The target was a toxin-antitoxin system YwqK family antitoxin from an unclassified Hymenobacter.

Target sequence: MLIGLAVIVAACTATPPTGRFDRLGQRQGRHRAYYDDARTQLLTRGRYRHGQPVGRWRYYALAGELQRQERYRRHGFSDVTYYYPSGQVARRGRARVIDEPSGAHFFWLGEWQHFSPAGTLDSVQRYELGKHLSTRYLTDKRKLPER

Starting nanobody, numbered sequentially: QVQLVESGGGLVQAGGSLRLSCAASGRTFSIYAMGWFRQAPGKEREIVGAINPGHGSPYYADSVRGRVTISRDYAQNTVYLQMNSLKPEDTAVYYCAAISQEPDVRLSSLSLYDYWGQGTQVTVSS

Computed backbone of the complex, before any changes:
């Protein structure tokens, strides 16, 4: 029941993070973080329930375009999508966040699809506990060198 | 690719305060997890604290908990380490570091930090 439930908004001129807490001092309800003290440039929005992220979380670039979205499932699992600045999907797959004494541990798992800026599926990578296991390149007339 | 440059080190008396700065250049700084580490002579490099851009709490090592604060200025691409109530055992070279990879983010894991600054000396006299 220590301060580990607080969400820190990085702002050099000291606007403190805002949010709600439940009876145990854990994050609860809507969460927003901003690039700036005036809170005009949204960095992140989402929701907590009993200290855990729930539902859809969105992350924005400084210029305002959506960079990343997470949709949380049970037990810290999520479906994650990253976007090009154009709004086209760049990559997507599954992740998990678990609490450790050192703070939250976020990692990719399973298959991750990687797309070209034009929307073509270029490769599928596999992960276990955030570690890259393999890459399968889909056929293209210009193959990339193997890693 | 990102370069990290620390500043703000120096000599300070025990009980004093110091603010370190880490200026980042290159790619978008805002999506990286950032950390401060230190290394005293003859000792291994250790975490001081680290911060995510997302919804996680910042991490602070037990040896400094309650005495330091990490903050970021996204517009200036800068991370700060405010240190208060300094002790002689805080004497070390302090390094700024970043985790730029997306698949695995764990703030206290030294091996996940793939960009490092050159370091800035902090000396705390008794």
């Amino acid at each position: 029941m220590l301060i580990g439930l607080a969400v820190i908004v990085a702002a050099c001129t000291a606007t403190p993070p805002t949010g709600r807490f439940d009876r145990l001092g854990q994050r609860q309800g809507r969460h927003r973080a901003y690039y700036d003290d005036a809170r005009t440039q949204l960095l992140t929005r989402g929701r907590y329930r009993h200290g855990q992220p729930v539902g859809r979380w969105r992350y924005y670039a400084l210029a305002g375009e959506l960079q990343r979205q997470e949709r949380y499932r049970r037990h810290g699992f999520s479906d994650v999508t990253y976007y090009y600045p154009s709004g086209q999907v760049a990559r997507r797959g599954r992740a998990r966040v678990i609490d450790e004494p050192s703070g939250a541990h976020f990692f990719w798992l399973g298959e991750w699809q990687h797309f070209s800026p034009a929307g073509t599926l270029d490769s599928v990578q596999r992960y276990e506990l955030g570690k890259h296991l393999s890459t399968r390149y889909l056929t293209d007339k210009r193959k990339l060198p193997e890693r | 690719q990102v370069q990290l440059v620390e500043s703000g080190g120096g000599l300070v008396q025990a009980g004093g305060s110091l603010r370190l700065s880490c200026a980042a250049s290159g790619r978008t700084f805002s999506i990286y997890a950032m950390g401060w580490f230190r290394q005293a002579p003859g000792k291994e490099r250790e975490i001081v604290g680290a911060i995510n851009p997302g919804h996680g709490s910042p991490y602070y090592a037990d040896s400094v908990r309650g005495r330091v604060t990490i903050s970021r200025d996204y517009a200036q691409n800068t991370v700060y380490l405010q240190m208060n109530s300094l002790k002689p055992e805080d004497t070390a070279v302090y390094y700024c570091a970043a985790i730029s990879q997306e698949p695995d983010v764990r703030l206290s894991s030294l091996s996940l930090y793939d960009y490092w600054g050159q370091g800035t000396q902090v000396t705390v006299s008794s």

All structures were computed rather than measured, and every effect on binding is a prediction drawn from the modelled interface.

## Mutant 1: L107I+S108E

In the starting template's CDR3, Leu107 had no regular partner, while Ser108 hydrogen-bonded to target Ser102. The mutant was predicted to bind worse and was dropped. Ile107 remained unpartnered, and Glu108 retained the bond and rested against Ser102 as the binder shifted. An acid near target Glu100 may have been unfavorable, but neither edit was isolated.

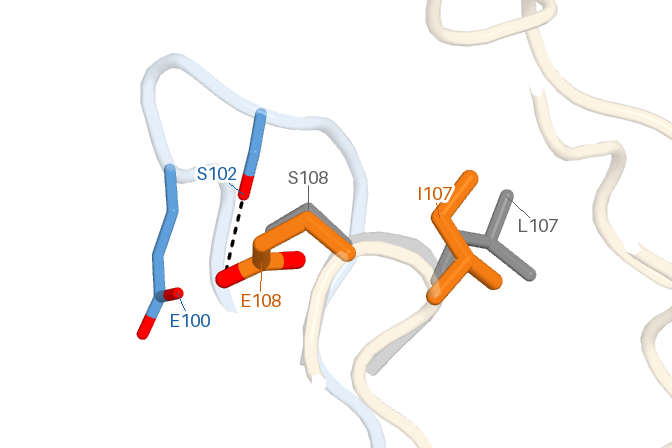
L107I+S108E near target Glu100 and Ser102, with old side chains gray, new ones orange and target residues blue. Dashes in these pictures mark polar contacts in a single prediction; the text counts only contacts that most of the models share.

## Mutant 2: S57K

Ser57, in CDR2, made no consistent contact. Lysine ranked about the same, so the template stayed. Although the binder moved, Lys57 found no partner either, which probably explains why its charge mattered little.

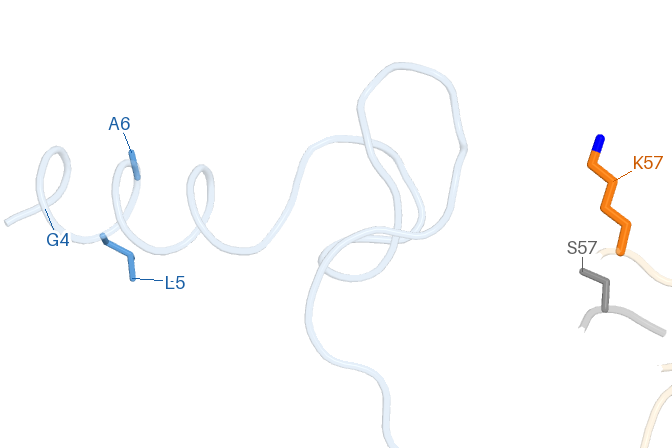
S57K with target Gly4, Leu5 and Ala6.

## Mutant 3: I31T+L107D

Ile31, in CDR1, grazed target Gln67, and Leu107 had no partner. The mutant ranked far lower and was discarded. It could not be placed reliably on the target, so contacts offered no explanation for the cost of these more polar side chains.

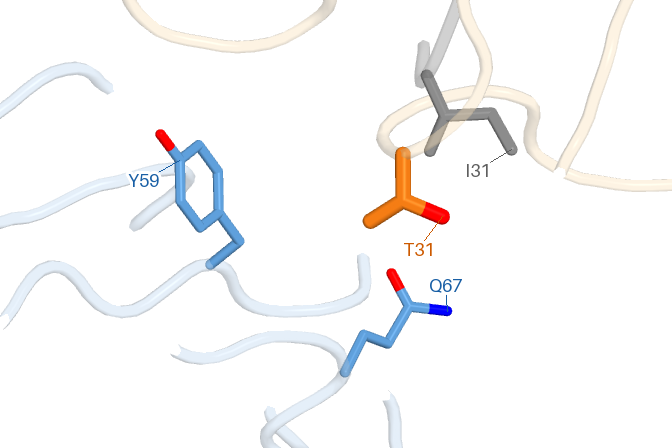
I31T with target Tyr59 and Gln67.

## Mutant 4: L107F

This edit changed the unpartnered Leu107 alone. It was predicted to be harmful, and leucine stayed. Phe107 only brushed target Ala104, and the binder shifted. Leucine may have supported the shape of CDR3 in a way the ring could not.

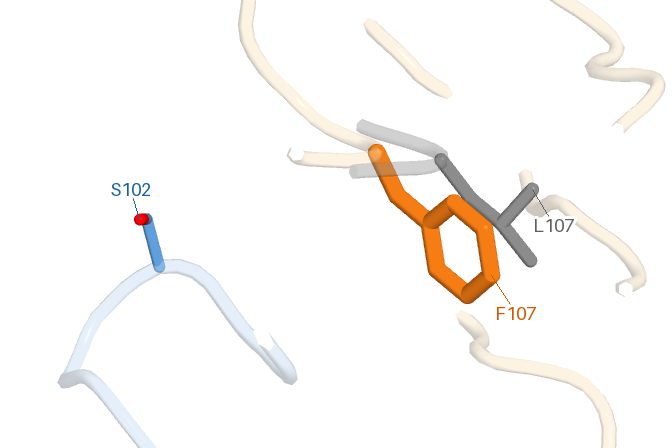
L107F beside target Ser102.

## Mutant 5: I31Y+Y59G

Ile31 lightly touched target Gln67, while the binder's Tyr59, in CDR2, lay against target Ser102. The pair ranked lower and was set aside. Tyr31 engaged Gln67 no more closely, Gly59 lost its contact, and the binder moved. The missing ring was a plausible cause, though the edits came together.

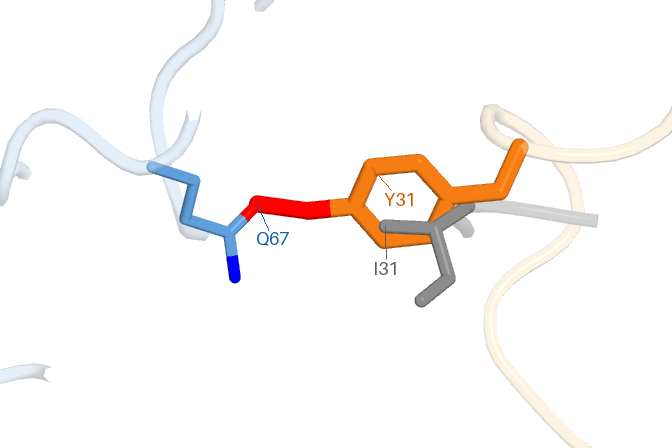
I31Y beside target Gln67.

## Mutant 6: Y59S

Here only the binder's Tyr59, the partner of target Ser102, was replaced. Predicted binding was far worse, and tyrosine was retained. No dependable binding arrangement emerged, suggesting that the large ring helped seat the nanobody.

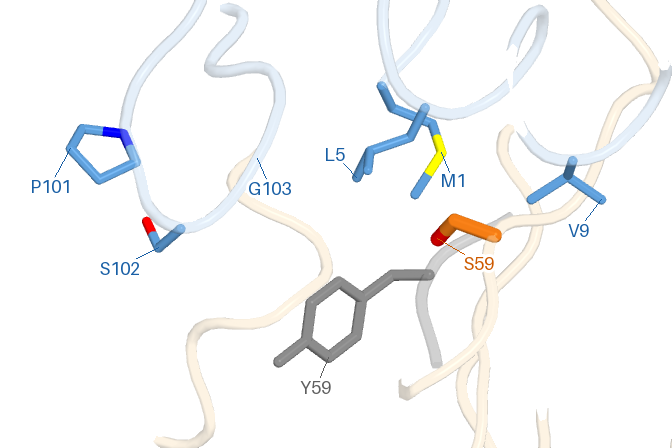
Y59S with target residues including Pro101, Ser102 and Gly103.

## Mutant 7: H55R

His55, in CDR2, rested on target Trp57 and hydrogen-bonded to target Tyr59. Arginine was predicted to bind better, and this mutant became the template. Arg55 preserved those contacts, adding a hydrogen bond to target Tyr72 and a salt bridge with target Glu70. Its long, positive side chain apparently suited an acid set among aromatic rings. The gain came despite a shift that cost the binder's Glu102 its backbone hydrogen bond to target Trp108.

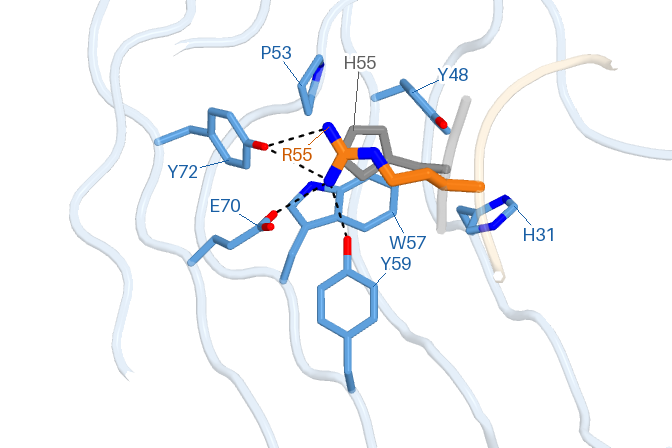
H55R among target Trp57, Tyr59, Glu70 and Tyr72.

## Mutant 8: E102I

Glu102, in CDR3, lay against target Tyr82 and Trp108 and formed a salt bridge with target Arg91. Isoleucine ranked lower and was not kept. It still met both rings, so the lost charge pairing was the likely cause.

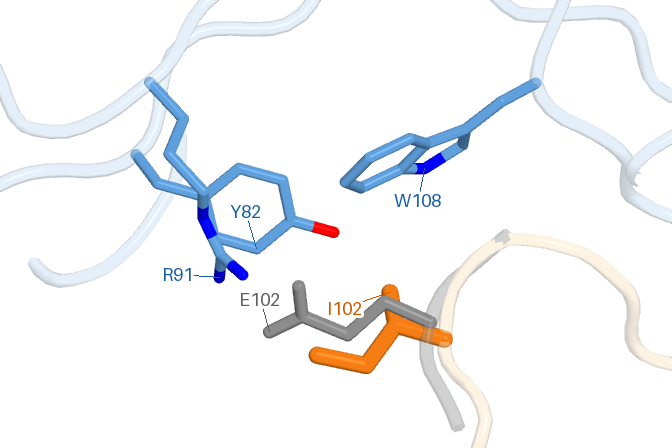
E102I with target Tyr82, Arg91 and Trp108.

## Mutant 9: D104N+S108V

In CDR3, Asp104 hydrogen-bonded to target His105 and touched target Gly130, while Ser108 now both bonded to and leaned on target Ser102. Together the edits were predicted to be helpful, and both entered the template. Asn104 retained aspartate's contacts, and Val108 met Ser102 without a hydrogen bond. The binder shifted, and its Arg106 stopped bonding to His105. These contacts did not explain the gain, and neither edit could be credited alone.

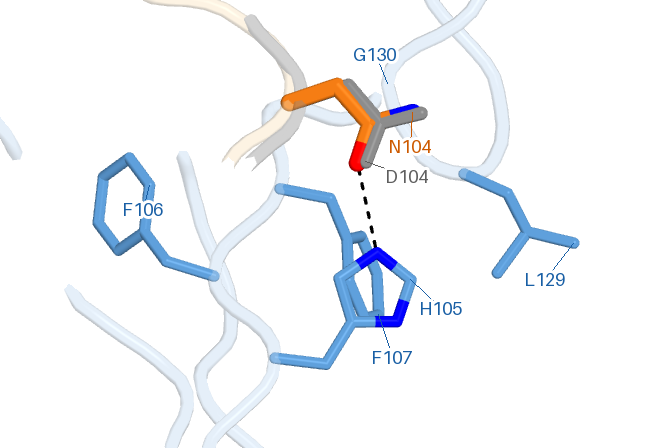
D104N with target His105, Phe106, Phe107, Leu129 and Gly130.

## Mutant 10: P53T

Pro53, in CDR2, just reached target Leu43. Threonine ranked higher and was carried forward. Thr53 made only glancing contact with target Leu43 and Tyr59, but the binder resettled. Its framework Ala75 gained a backbone hydrogen bond to target Tyr35, and its Val105 came against target Phe106. Removing proline's backbone constraint may have allowed a better overall fit.

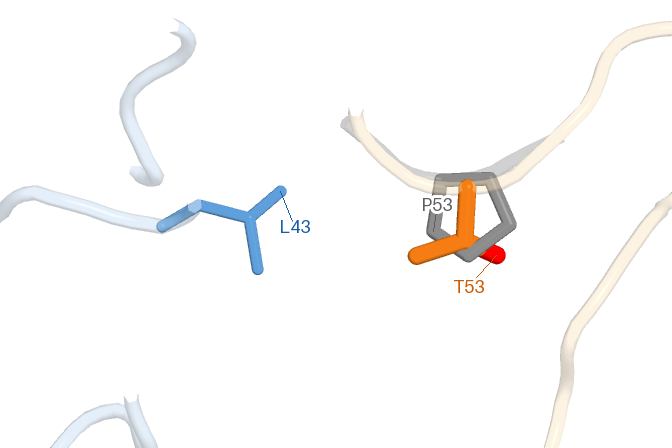
P53T beside target Leu43.

## Mutant 11: G54F

The backbone of Gly54, in CDR2, hydrogen-bonded to target His31 and Thr44. The mutant was predicted to bind worse, leaving the template unchanged. Phe54 lost those bonds and lay against target Tyr59, which the binder's Arg55 no longer rested on. Backbone bonds from binder Gly56 to target Tyr48 and from binder Ala75 to target Tyr35 also disappeared. Glycine's small size probably let the loop approach closely.

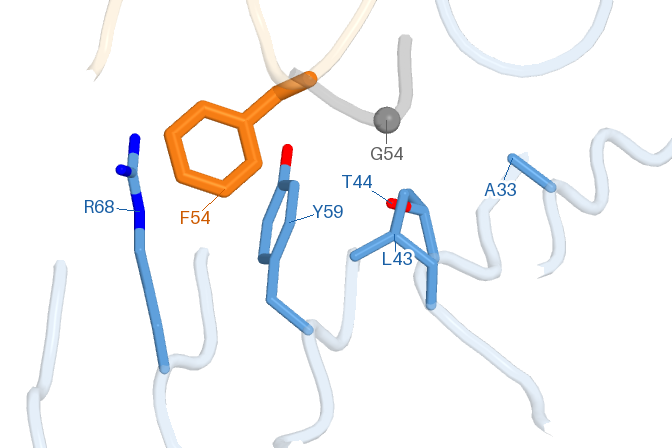
G54F with target Ala33, Leu43, Thr44, Tyr59 and Arg68.

## Mutant 12: Y59S

The binder's Tyr59 still lay against target Ser102 when this edit was repeated on the newer template. It ranked far lower and was rejected. Ser59 had no lasting contact. Binder Arg55 lost its packing against target Tyr59, as did binder Glu102 against target Tyr82 and Trp108. New hydrogen bonds from binder Asn104 and Arg106, to target Leu129 and His105 respectively, did not compensate. The ring seemed to steady the wider interface.

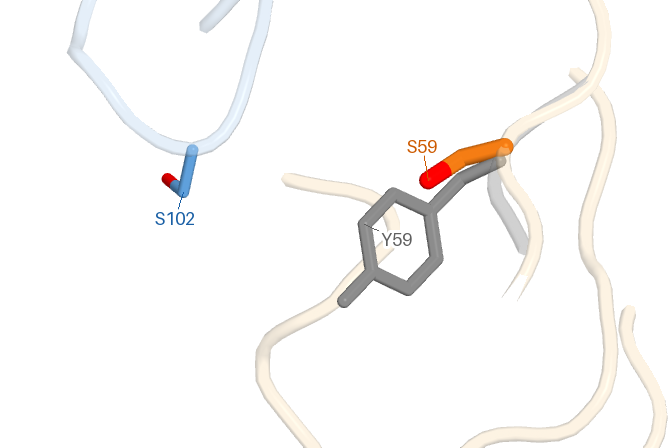
Y59S beside target Ser102.

## Mutant 13: E102W

The binder's Glu102 contacted target Tyr82 and Trp108, paired with target Arg91, and had regained its backbone bond to Trp108. Tryptophan was predicted to be very harmful and was not adopted. It touched target Arg68 and both rings but lost the salt bridge and backbone bond, while binder Arg55 slipped off target Tyr59. Extra bulk apparently could not replace charge and may have disturbed the fit.

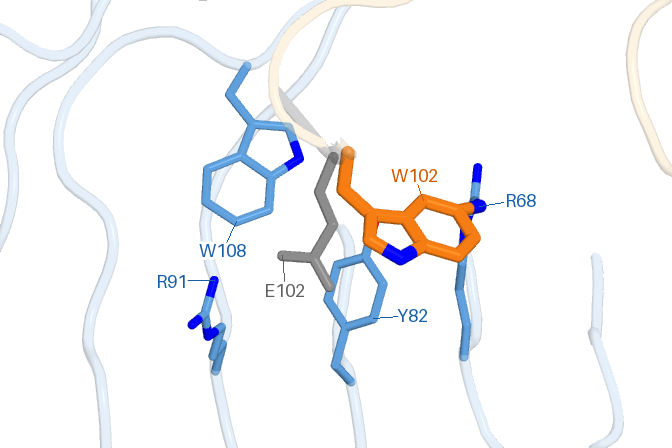
E102W with target Arg68, Tyr82, Arg91 and Trp108.

## Mutant 14: P103A+V105I

In CDR3, Pro103 touched target Trp108, Tyr127 and Gly130, and Val105 touched target Phe106. Their backbones hydrogen-bonded to those of Trp108 and Phe106 respectively. The mutant was predicted to bind better and became the template. Both backbone pairings survived, and only the Gly130 contact was lost. Isoleucine may have covered Phe106 more fully, or alanine may have relaxed the loop, but the contacts could not distinguish these explanations.

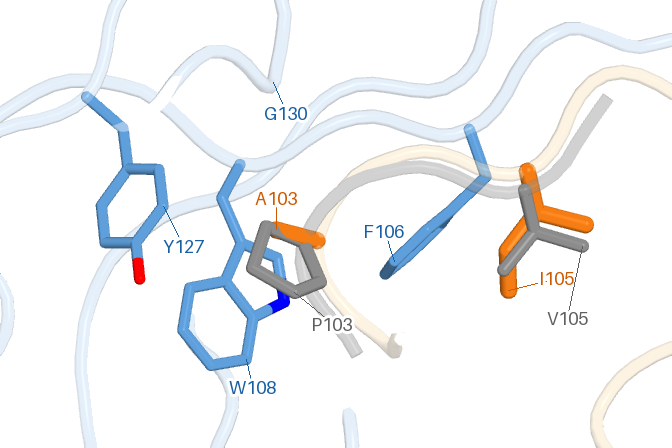
P103A+V105I with target Phe106, Trp108, Tyr127 and Gly130.

## Mutant 15: R55H+I105V

These edits restored starting residues. Binder Arg55 had engaged target Trp57, Tyr59, Glu70 and Tyr72, while binder Ile105 lay on target Phe106. The mutant ranked far lower, so the template stood. His55 hydrogen-bonded to target Tyr59, Glu70 and Tyr72 but formed no salt bridge, and Val105 kept only its backbone bond. Binder Tyr32 left target Arg68, and binder Gly54 and Gly56 lost backbone bonds to target Thr44 and Arg27. Mutant 7 pointed to arginine's loss as one cause, though valine may have contributed.

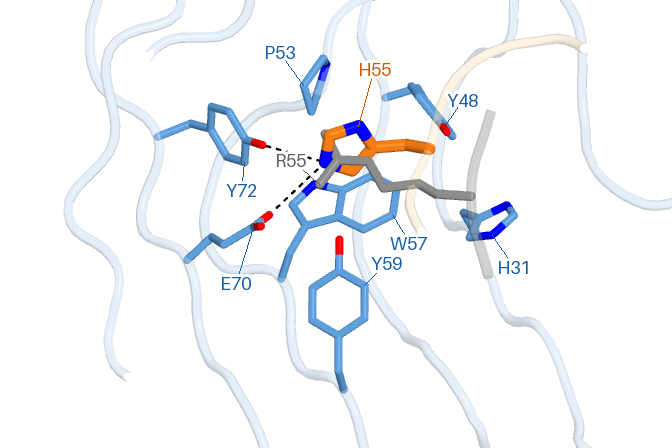
R55H with target Tyr48, Pro53, Trp57, Tyr59, Glu70 and Tyr72.

## Mutant 16: E102S

The binder's Glu102 sat against target Tyr82, Arg91 and Trp108, forming a salt bridge with the arginine. Serine was predicted to bind worse and was dropped. It held on only to Trp108, backbone bond included, while binder Arg55 and Gly56 lost contacts with target Tyr59 and Arg27. Like isoleucine and tryptophan, it lacked the negative charge this site appeared to need.

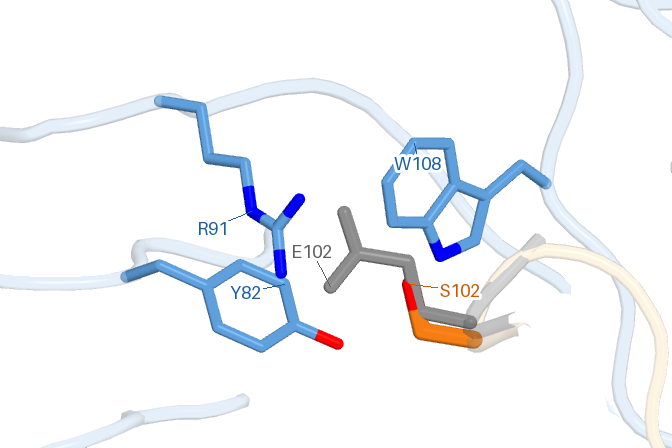
E102S with target Tyr82, Arg91 and Trp108.

## What the predictions favored

The best design was mutant 14, carrying P53T+H55R+P103A+D104N+V105I+S108V. It ranked far higher than the start and had a confidently modelled interface.

Final sequence: QVQLVESGGGLVQAGGSLRLSCAASGRTFSIYAMGWFRQAPGKEREIVGAINTGRGSPYYADSVRGRVTISRDYAQNTVYLQMNSLKPEDTAVYYCAAISQEANIRLVSLSLYDYWGQGTQVTVSS

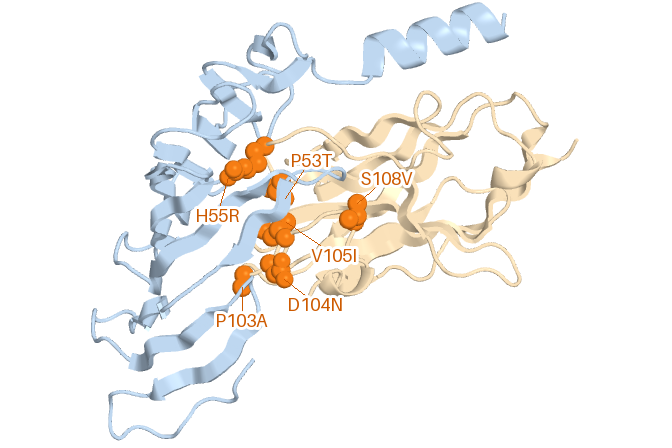
The final complex, with the target pale blue, the binder pale orange and side chains that differ from the start as orange spheres.

The predictions favored complementary charges amid the target's aromatic rings: binder Arg55 facing target Glu70, and binder Glu102 facing target Arg91. In CDR2, they preferred threonine over proline at 53, glycine at 54 and tyrosine at 59.

In CDR3, they favored Ala103 with Ile105, whose backbones paired with the target strand carrying Phe106 and Trp108, and neutral Asn104 with Val108, each supported only as a pair. Binder Arg106, paired with target Glu100, and framework Tyr74, against target Tyr35 and Leu43, also lined the interface but were never varied.

The changes to avoid, by these predictions, were removing the charge at binder position 55 or 102, adding bulk at 54, shrinking 59, and replacing Leu107, even though that leucine had no regular partner on the target.